Designing a minibinder for a Patescibacteria protein

How can a small protein cover exposed hydrocarbon side chains while accommodating the charged and polar groups around them? That is the problem posed by this helical site on a LAGLIDADG homing endonuclease domain-containing protein from the Patescibacteria group. Every structure and outcome here is computed, and none is measured.

Target sequence, possibly a single domain: MLNKKLQQQIVQAKDIDQKARFDCKPGKLTMKNYTVYLVDLVNNDLIKRVIKQHGYPTQKMIGKKGMQAFWLLVQHQDNDINLQKQCLKRCDFEPKNVAFLTDRILLAENKKQKFGTQYMIKNNKLVIRPVVDVKNLNKRRIECDLNTVEEQTKIINKNYAKKLKK

Starting binder, 77 residues: MDEIERIIREVKKELRKILALASNGKIEKAEKKIKKLIKKLKKMIKKLGPDSKEIAEIALEVLILIYKMIKEIKKEK

In silico complex, binder last:
């Protein structure tokens, strides 16, 4: 049964997160980065209270829209790897969201990525961070409903180039 | 920018206290503190320039979200 009130709360938290991050510049600390930190602090508490009160959210509980929002909140909890791992294990995230969160956790543990979803800046371009078994990377990506790494790299660099010209 | 940085640091400090009170079951005390913090921030926002105001308004939205959460916890009690 859909918990509409919980869905709305999670979506509201996601909207605030997105507003705080909208103008953040890559690799630079600004006053807007302080609001991102504040938002992440609050959302860490929110996620934990939701889990304690309702259990780990599912698509049945909060809908597809709510689960996408919940995933995004968890994705941004870079300072709480255990929380990310628990949500990855217990929540029914869409396959591509599982791929993204898996890679964030692996990188936080100083391991190579599985799906090539995370990038670094090299010579003013975004390049994928190290990945296991490069030969089968696109097979793993497609199985998780991701585009090829080549297509995604093209897209993300087009957007990055636009940010640099601002 | 020193002023907005000071404001955000103070908001962060007070919010940690409020969240700790809520976690320890002191929900009415948490509610009193969040209401006071919201009122204080609204006053400060009126005096800020446009860039600082934008930042402080995001912080205000965060506080309002926490206030809503605290009211729901209190209502369930």
């Amino acid at each position: 049964m859909l918990n509409k009130k919980l869905q709305q709360q999670i979506v509201q938290a996601k909207d605030i997160d997105q507003k705080a991050r909208f103008d953040c510049k890559p690799g630079k600390l600004t006053m807007k980065n302080y609001t991102v930190y504040l938002v992440d602090l609050v959302n860490n508490d929110l996620i934990k209270r939701v889990i304690k009160q309702h259990g780990y959210p599912t698509q049945k509980m909060i809908g597809k829209k709510g689960m996408q929002a919940f995933w995004l909140l968890v994705q941004h909890q870079d300072n709480d790897i255990n929380l990310q791992k628990q949500c990855l294990k217990r929540c029914d995230f869409e396959p591509k969201n599982v791929a993204f969160l898996t890679d964030r956790i692996l990188l936080a543990e100083n391991k190579k990525q599985k799906f090539g979803t995370q990038y670094m800046i090299k010579n003013n371009k975004l390049v994928i961070r190290p990945v296991v078994d490069v030969k089968n990377l696109n097979k793993r990506r497609i199985e998780c409903d991701l585009n090829t790494v080549e297509e995604q790299t093209k897209i993300i660099n087009k957007n990055y180039a636009k940010k640099l010209k601002k | 920018m020193d002023e907005i940085e000071r404001i955000i640091r103070e908001v962060k400090k007070e919010l940690r206290k409020i969240l700790a009170l809520a976690s320890n079951g002191k929900i009415e005390k948490a509610e009193k503190k969040i209401k006071k913090l919201i009122k204080k921030l609204k006053k400060m926002i009126k005096k800020l320039g446009p860039d600082s105001k934008e930042i402080a308004e995001i912080a205000l939205e965060v506080l309002i979200l926490i206030y809503k959460m605290i009211k729901e916890i209190k209502k369930e009690k």

Each round mutates the reference, meaning the best binder so far, and is judged against it.

Q: Round 1 puts asparagine in place of Ile58, in the binder's third helix. What happens?

A: The calculation disfavors it. Ile58 rests against target Lys19, Ala20 and Thr35, whereas the variant has no reliable pose. A polar amide probably substitutes poorly for this hydrocarbon packing. Ile58 stays.

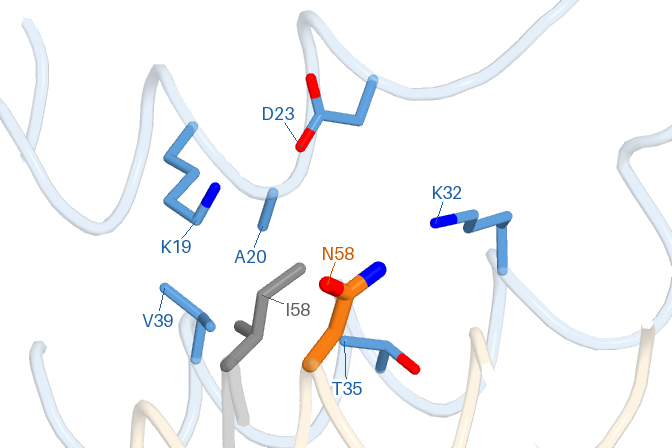
Asparagine (orange) in place of Ile58 (gray), with target residues in blue, including Lys19, Ala20 and Thr35. Here and below, any dashes link polar atoms that lie close in one sampled model; only those that persist from model to model count as bonds in the text.

Q: How does round 2 fare, with tyrosine in place of Arg16 and glutamate in place of Val62?

A: It is inferior by the score and is dropped. Arg16, in the first helix, hydrogen-bonds to target Tyr37, while Val62, in the third, meets target Leu38 and Val42. The variant cannot be placed confidently. Burying a charge is a plausible cause, but neither mutation is isolated.

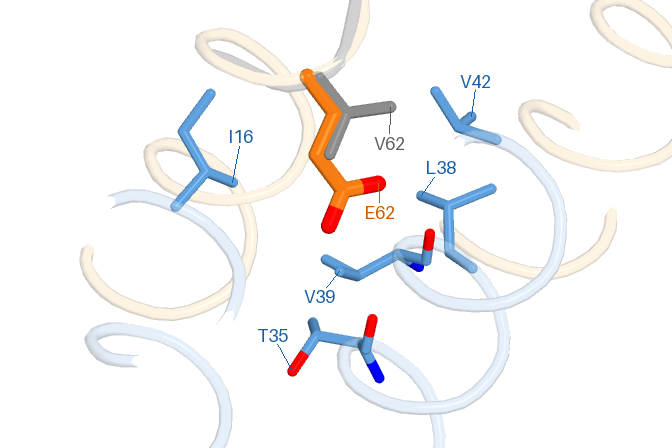
Glutamate in place of Val62, laid onto the earlier design's pose, near target Leu38 and Val42.

Q: What follows in round 3 from glutamate in place of Leu15, in the first helix?

A: The mutation is predicted to be harmful, so leucine remains. Leu15 touches target Leu38 and Val42, which offer a carboxylate nothing to compensate for lost water. That may explain why the variant's pose is uncertain.

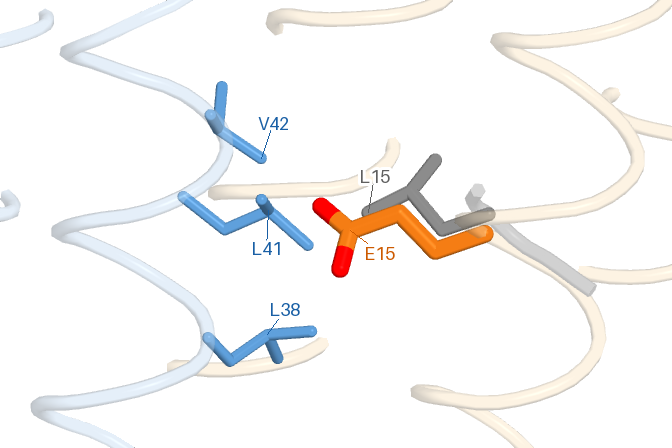
Glutamate in place of Leu15, with target Leu38, Leu41 and Val42.

Q: Round 4 tries glutamate in place of Lys12, also in the first helix. What is the result?

A: The calculation favors it, and it becomes the reference. Lysine lies against target Tyr37; glutamate instead contacts target Leu38, and binder Arg9 gains packing on target Tyr34. The benefit may come from this rearrangement, since no new salt bridge to the target appears.

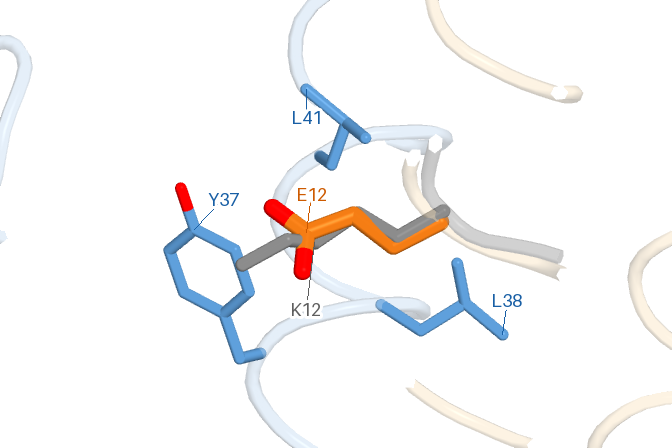
Glutamate in place of Lys12, with target Tyr37, Leu38 and Leu41.

Q: What about round 5, with methionine in place of Glu5 and glutamate in place of Ile8?

A: The pair is far inferior by the score and is discarded. In the reference, these first-helix residues touch target Met31 and Tyr34, respectively; the variant yields no dependable pose. Losing isoleucine's nonpolar contact with the ring could matter, though either mutation may contribute.

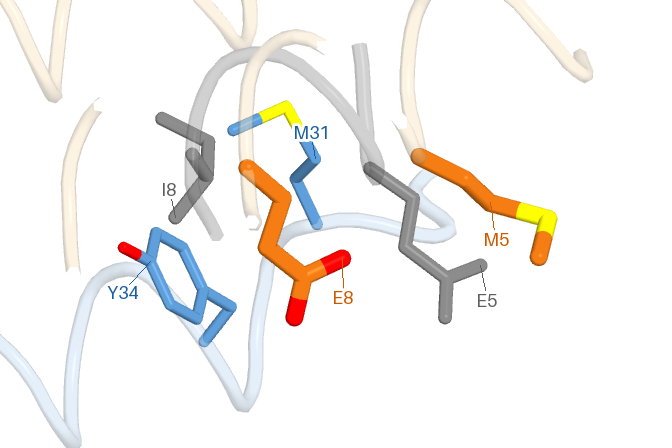
Methionine in place of Glu5 and glutamate in place of Ile8, with target Met31 and Tyr34.

Q: In round 6, what comes of glutamine in place of Glu72, in the third helix?

A: It is predicted to be harmless but no improvement, so the reference stands. A salt bridge to target Lys5 gives way to a hydrogen bond with target Gln9, and binder Ile58 gains contact with target Lys19. These changes seem to balance.

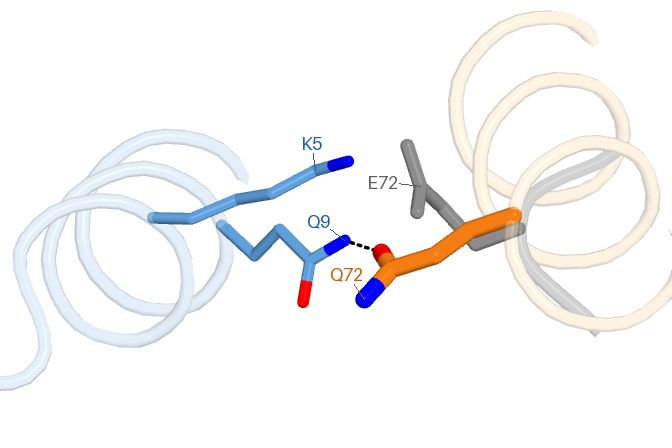
Glutamine in place of Glu72, with target Lys5 and Gln9.

Q: Round 7 has alanine in place of Arg16. How does it compare?

A: The calculation strongly disfavors it, and arginine is kept. Arg16 hydrogen-bonds to target Tyr37 and lies along target Leu41. A methyl group has neither the donor atoms nor the reach, which probably explains why no clear pose emerges.

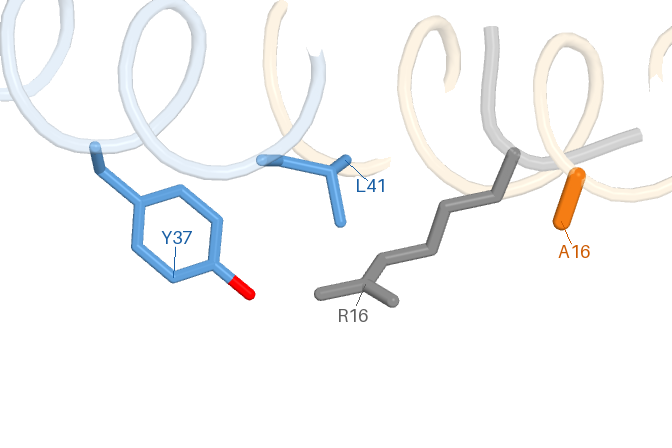
Alanine in place of Arg16, with target Tyr37 and Leu41.

Q: How does round 8 turn out, with proline in place of Asp51 and asparagine in place of Lys68?

A: This variant is superior by the score, and both third-helix mutations enter the reference. Position 51 has no lasting target contact before or after, and position 68 loses a faint touch on target Gln12. Elsewhere, binder Glu12 gains a hydrogen bond to target Tyr37. The contacts leave the gain largely unexplained, and neither mutation can be credited alone.

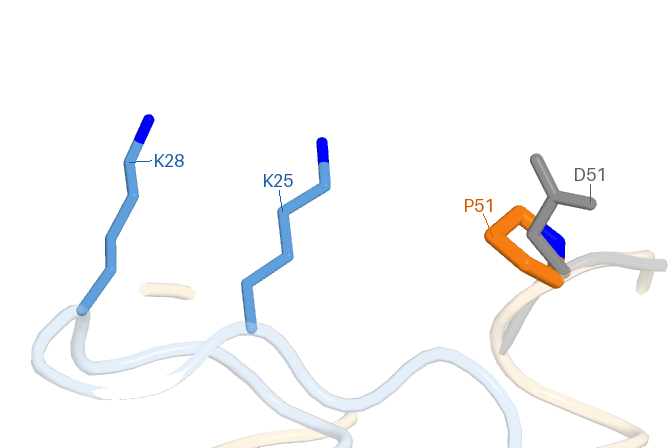
Proline in place of Asp51, with target Lys25 and Lys28.

Q: What does leucine in place of Ile55, in the third helix, do in round 9?

A: It is predicted to be harmful and is not retained. Packing shifts from target Met31 to target Lys32. Binder Ile58 gains contact with target Lys19, but binder Arg9 loses its hydrogen bond and packing with target Tyr34. These side chains are isomers, so branching appears to matter.

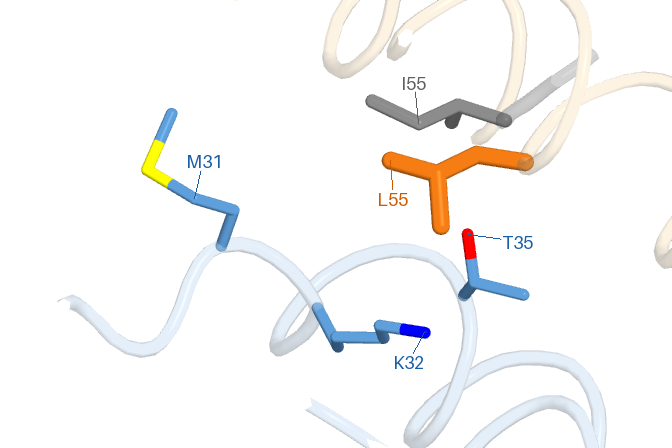
Leucine in place of Ile55, with target Met31, Lys32 and Thr35.

Q: Round 10 puts leucine in place of Ile4, in the first helix. What is the verdict?

A: The variant is inferior by the score, leaving isoleucine in place. Both side chains meet target Met31, but binder Arg9 loses its packing on target Tyr34. A subtle shift of the helix could be responsible.

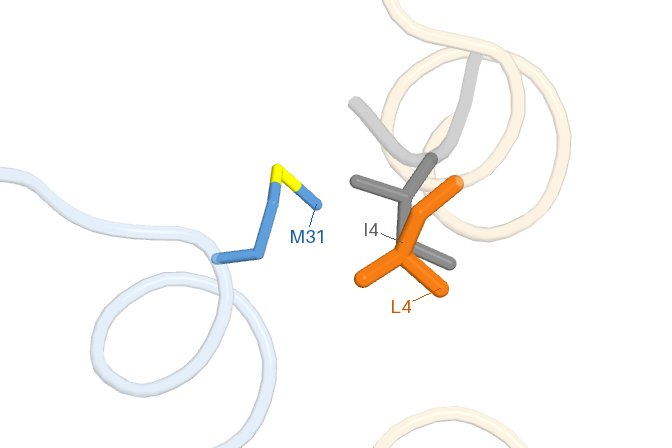
Leucine in place of Ile4, with target Met31.

Q: And round 11, which combines leucine in place of Ile4 with lysine in place of Glu76?

A: The calculation disfavors the combination, so neither is kept. Leu4 still meets target Met31. In the terminal loop, Glu76's hydrogen bond to target Gln53 gives way to lysine grazing target His54. Binder Ile55 gains contact with target Lys32, while binder Arg9 loses its hydrogen bond to target Tyr34. Since Leu4 alone is disfavored, lysine's share is unclear.

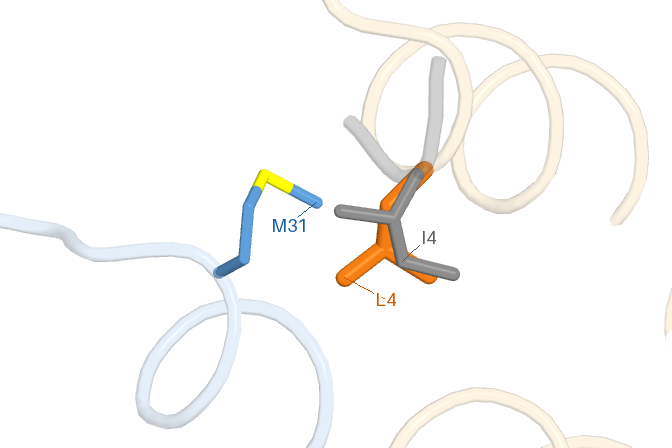
Leucine in place of Ile4, with target Met31.

Q: What happens in round 12, with glutamine in place of Glu12 and leucine in place of Glu61?

A: The pair is predicted to be very harmful, and both glutamates stay. Gln12 touches target Tyr37 and Leu38 but lacks the hydrogen bond to Tyr37. Leu61, in the third helix, contacts target Ile16 and Lys19 but cannot keep the salt bridge to Lys19. Binder Ile8 also loses target Met31. The added packing apparently fails to repay these losses, though the mutations cannot be judged separately.

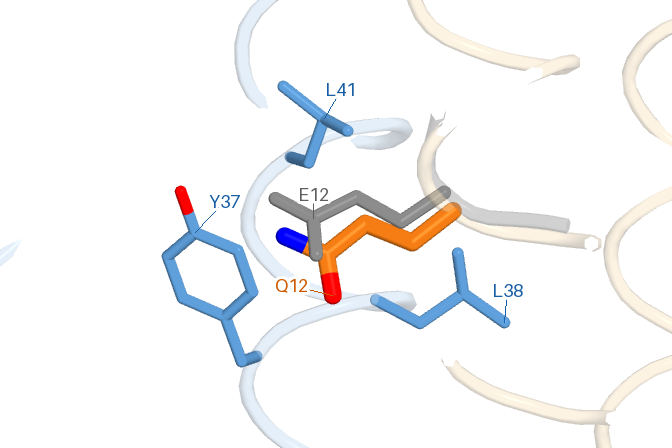
Glutamine in place of Glu12, with target Tyr37, Leu38 and Leu41.

Q: Round 13 tests glutamine in place of Leu15. How does it do?

A: It is far inferior by the score and is set aside. Leu15 contacts target Val42, while the variant has no trustworthy pose. With glutamate also disfavored here, the difficulty seems to be polarity rather than charge alone.

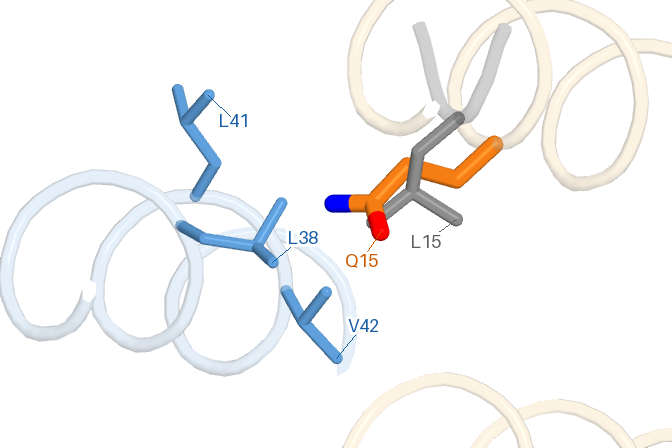
Glutamine in place of Leu15, with target Leu38, Leu41 and Val42.

Q: What results in round 14 from glutamate in place of Ile73, in the third helix?

A: The calculation strongly favors it, making it the reference. Isoleucine only brushes target Arg49; glutamate forms a salt bridge with it and a hydrogen bond to target Gln53. Binder Val62 also gains target Ile16 and Val39, although binder Ile8, Leu15 and Leu19 lose some contacts. Matching these polar neighbors probably drives the gain.

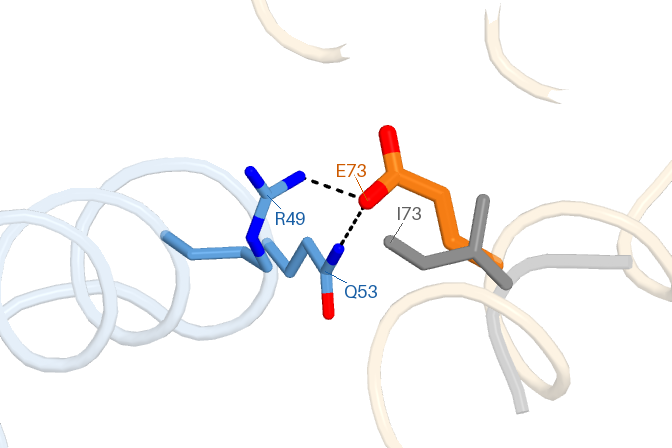
Glutamate in place of Ile73, with target Arg49 and Gln53.

Q: How does round 15 fare, with glycine in place of Glu5?

A: The score is essentially unchanged, and the reference stands. Glu5 hydrogen-bonds to and packs against target Tyr34, which glycine scarcely reaches, and binder Met69 loses contact with target Gln9. These interactions appear dispensable here.

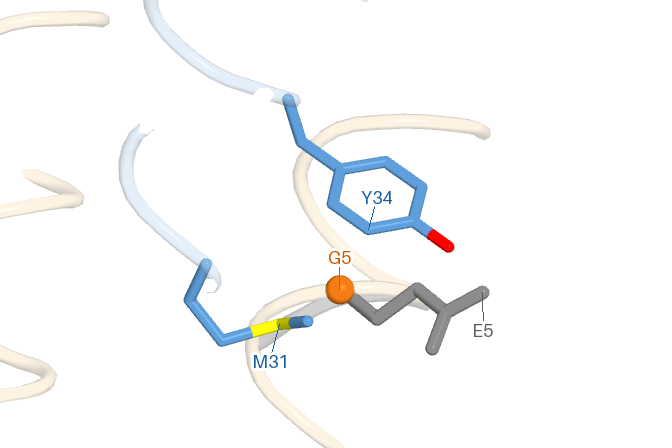
Glycine in place of Glu5, with target Met31 and Tyr34.

The best design is that of round 14, carrying Glu12, Pro51, Asn68 and Glu73. It is far superior to the start by the score, and its interface is confidently predicted.

Final sequence: MDEIERIIREVEKELRKILALASNGKIEKAEKKIKKLIKKLKKMIKKLGPPSKEIAEIALEVLILIYNMIKEEKKEK

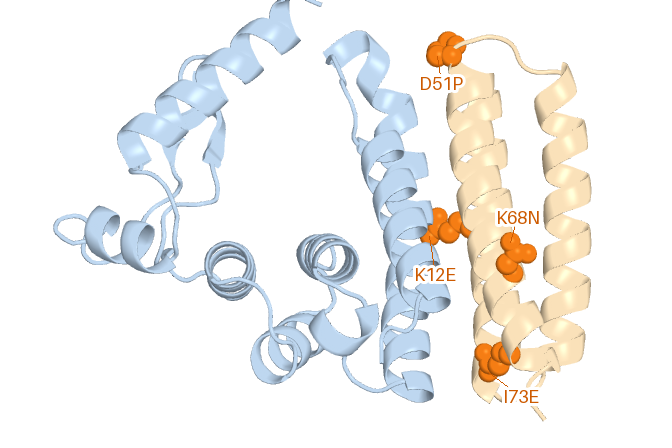
The final complex, with the target pale blue, the binder pale orange and side chains that differ from the start as orange spheres.

The predictions favor a nonpolar center on the binder's first and third helices. Binder Leu15 meets target Leu41, Ile58 meets target Ala20 and Thr35, and Val62 covers target Ile16, Leu38, Val39 and Val42, flanked by binder Leu65, Ile66 and Met69, which go untested. Beside target Met31, isoleucine is preferred to leucine at binder positions 4 and 55.

Around that center, the predictions favor binder Glu73 facing target Arg49 and Gln53, glutamate over lysine at binder position 12, and a long arginine at 16. Binder Ile8 on target Tyr34 and Glu61 on target Lys19 look worth keeping, though the evidence comes from paired mutations. Binder position 5 tolerates glycine, and 72 tolerates glutamine. The changes predicted to be worth avoiding are polar side chains at binder positions 15 and 58, probably a charge at 62, and truncation of Arg16.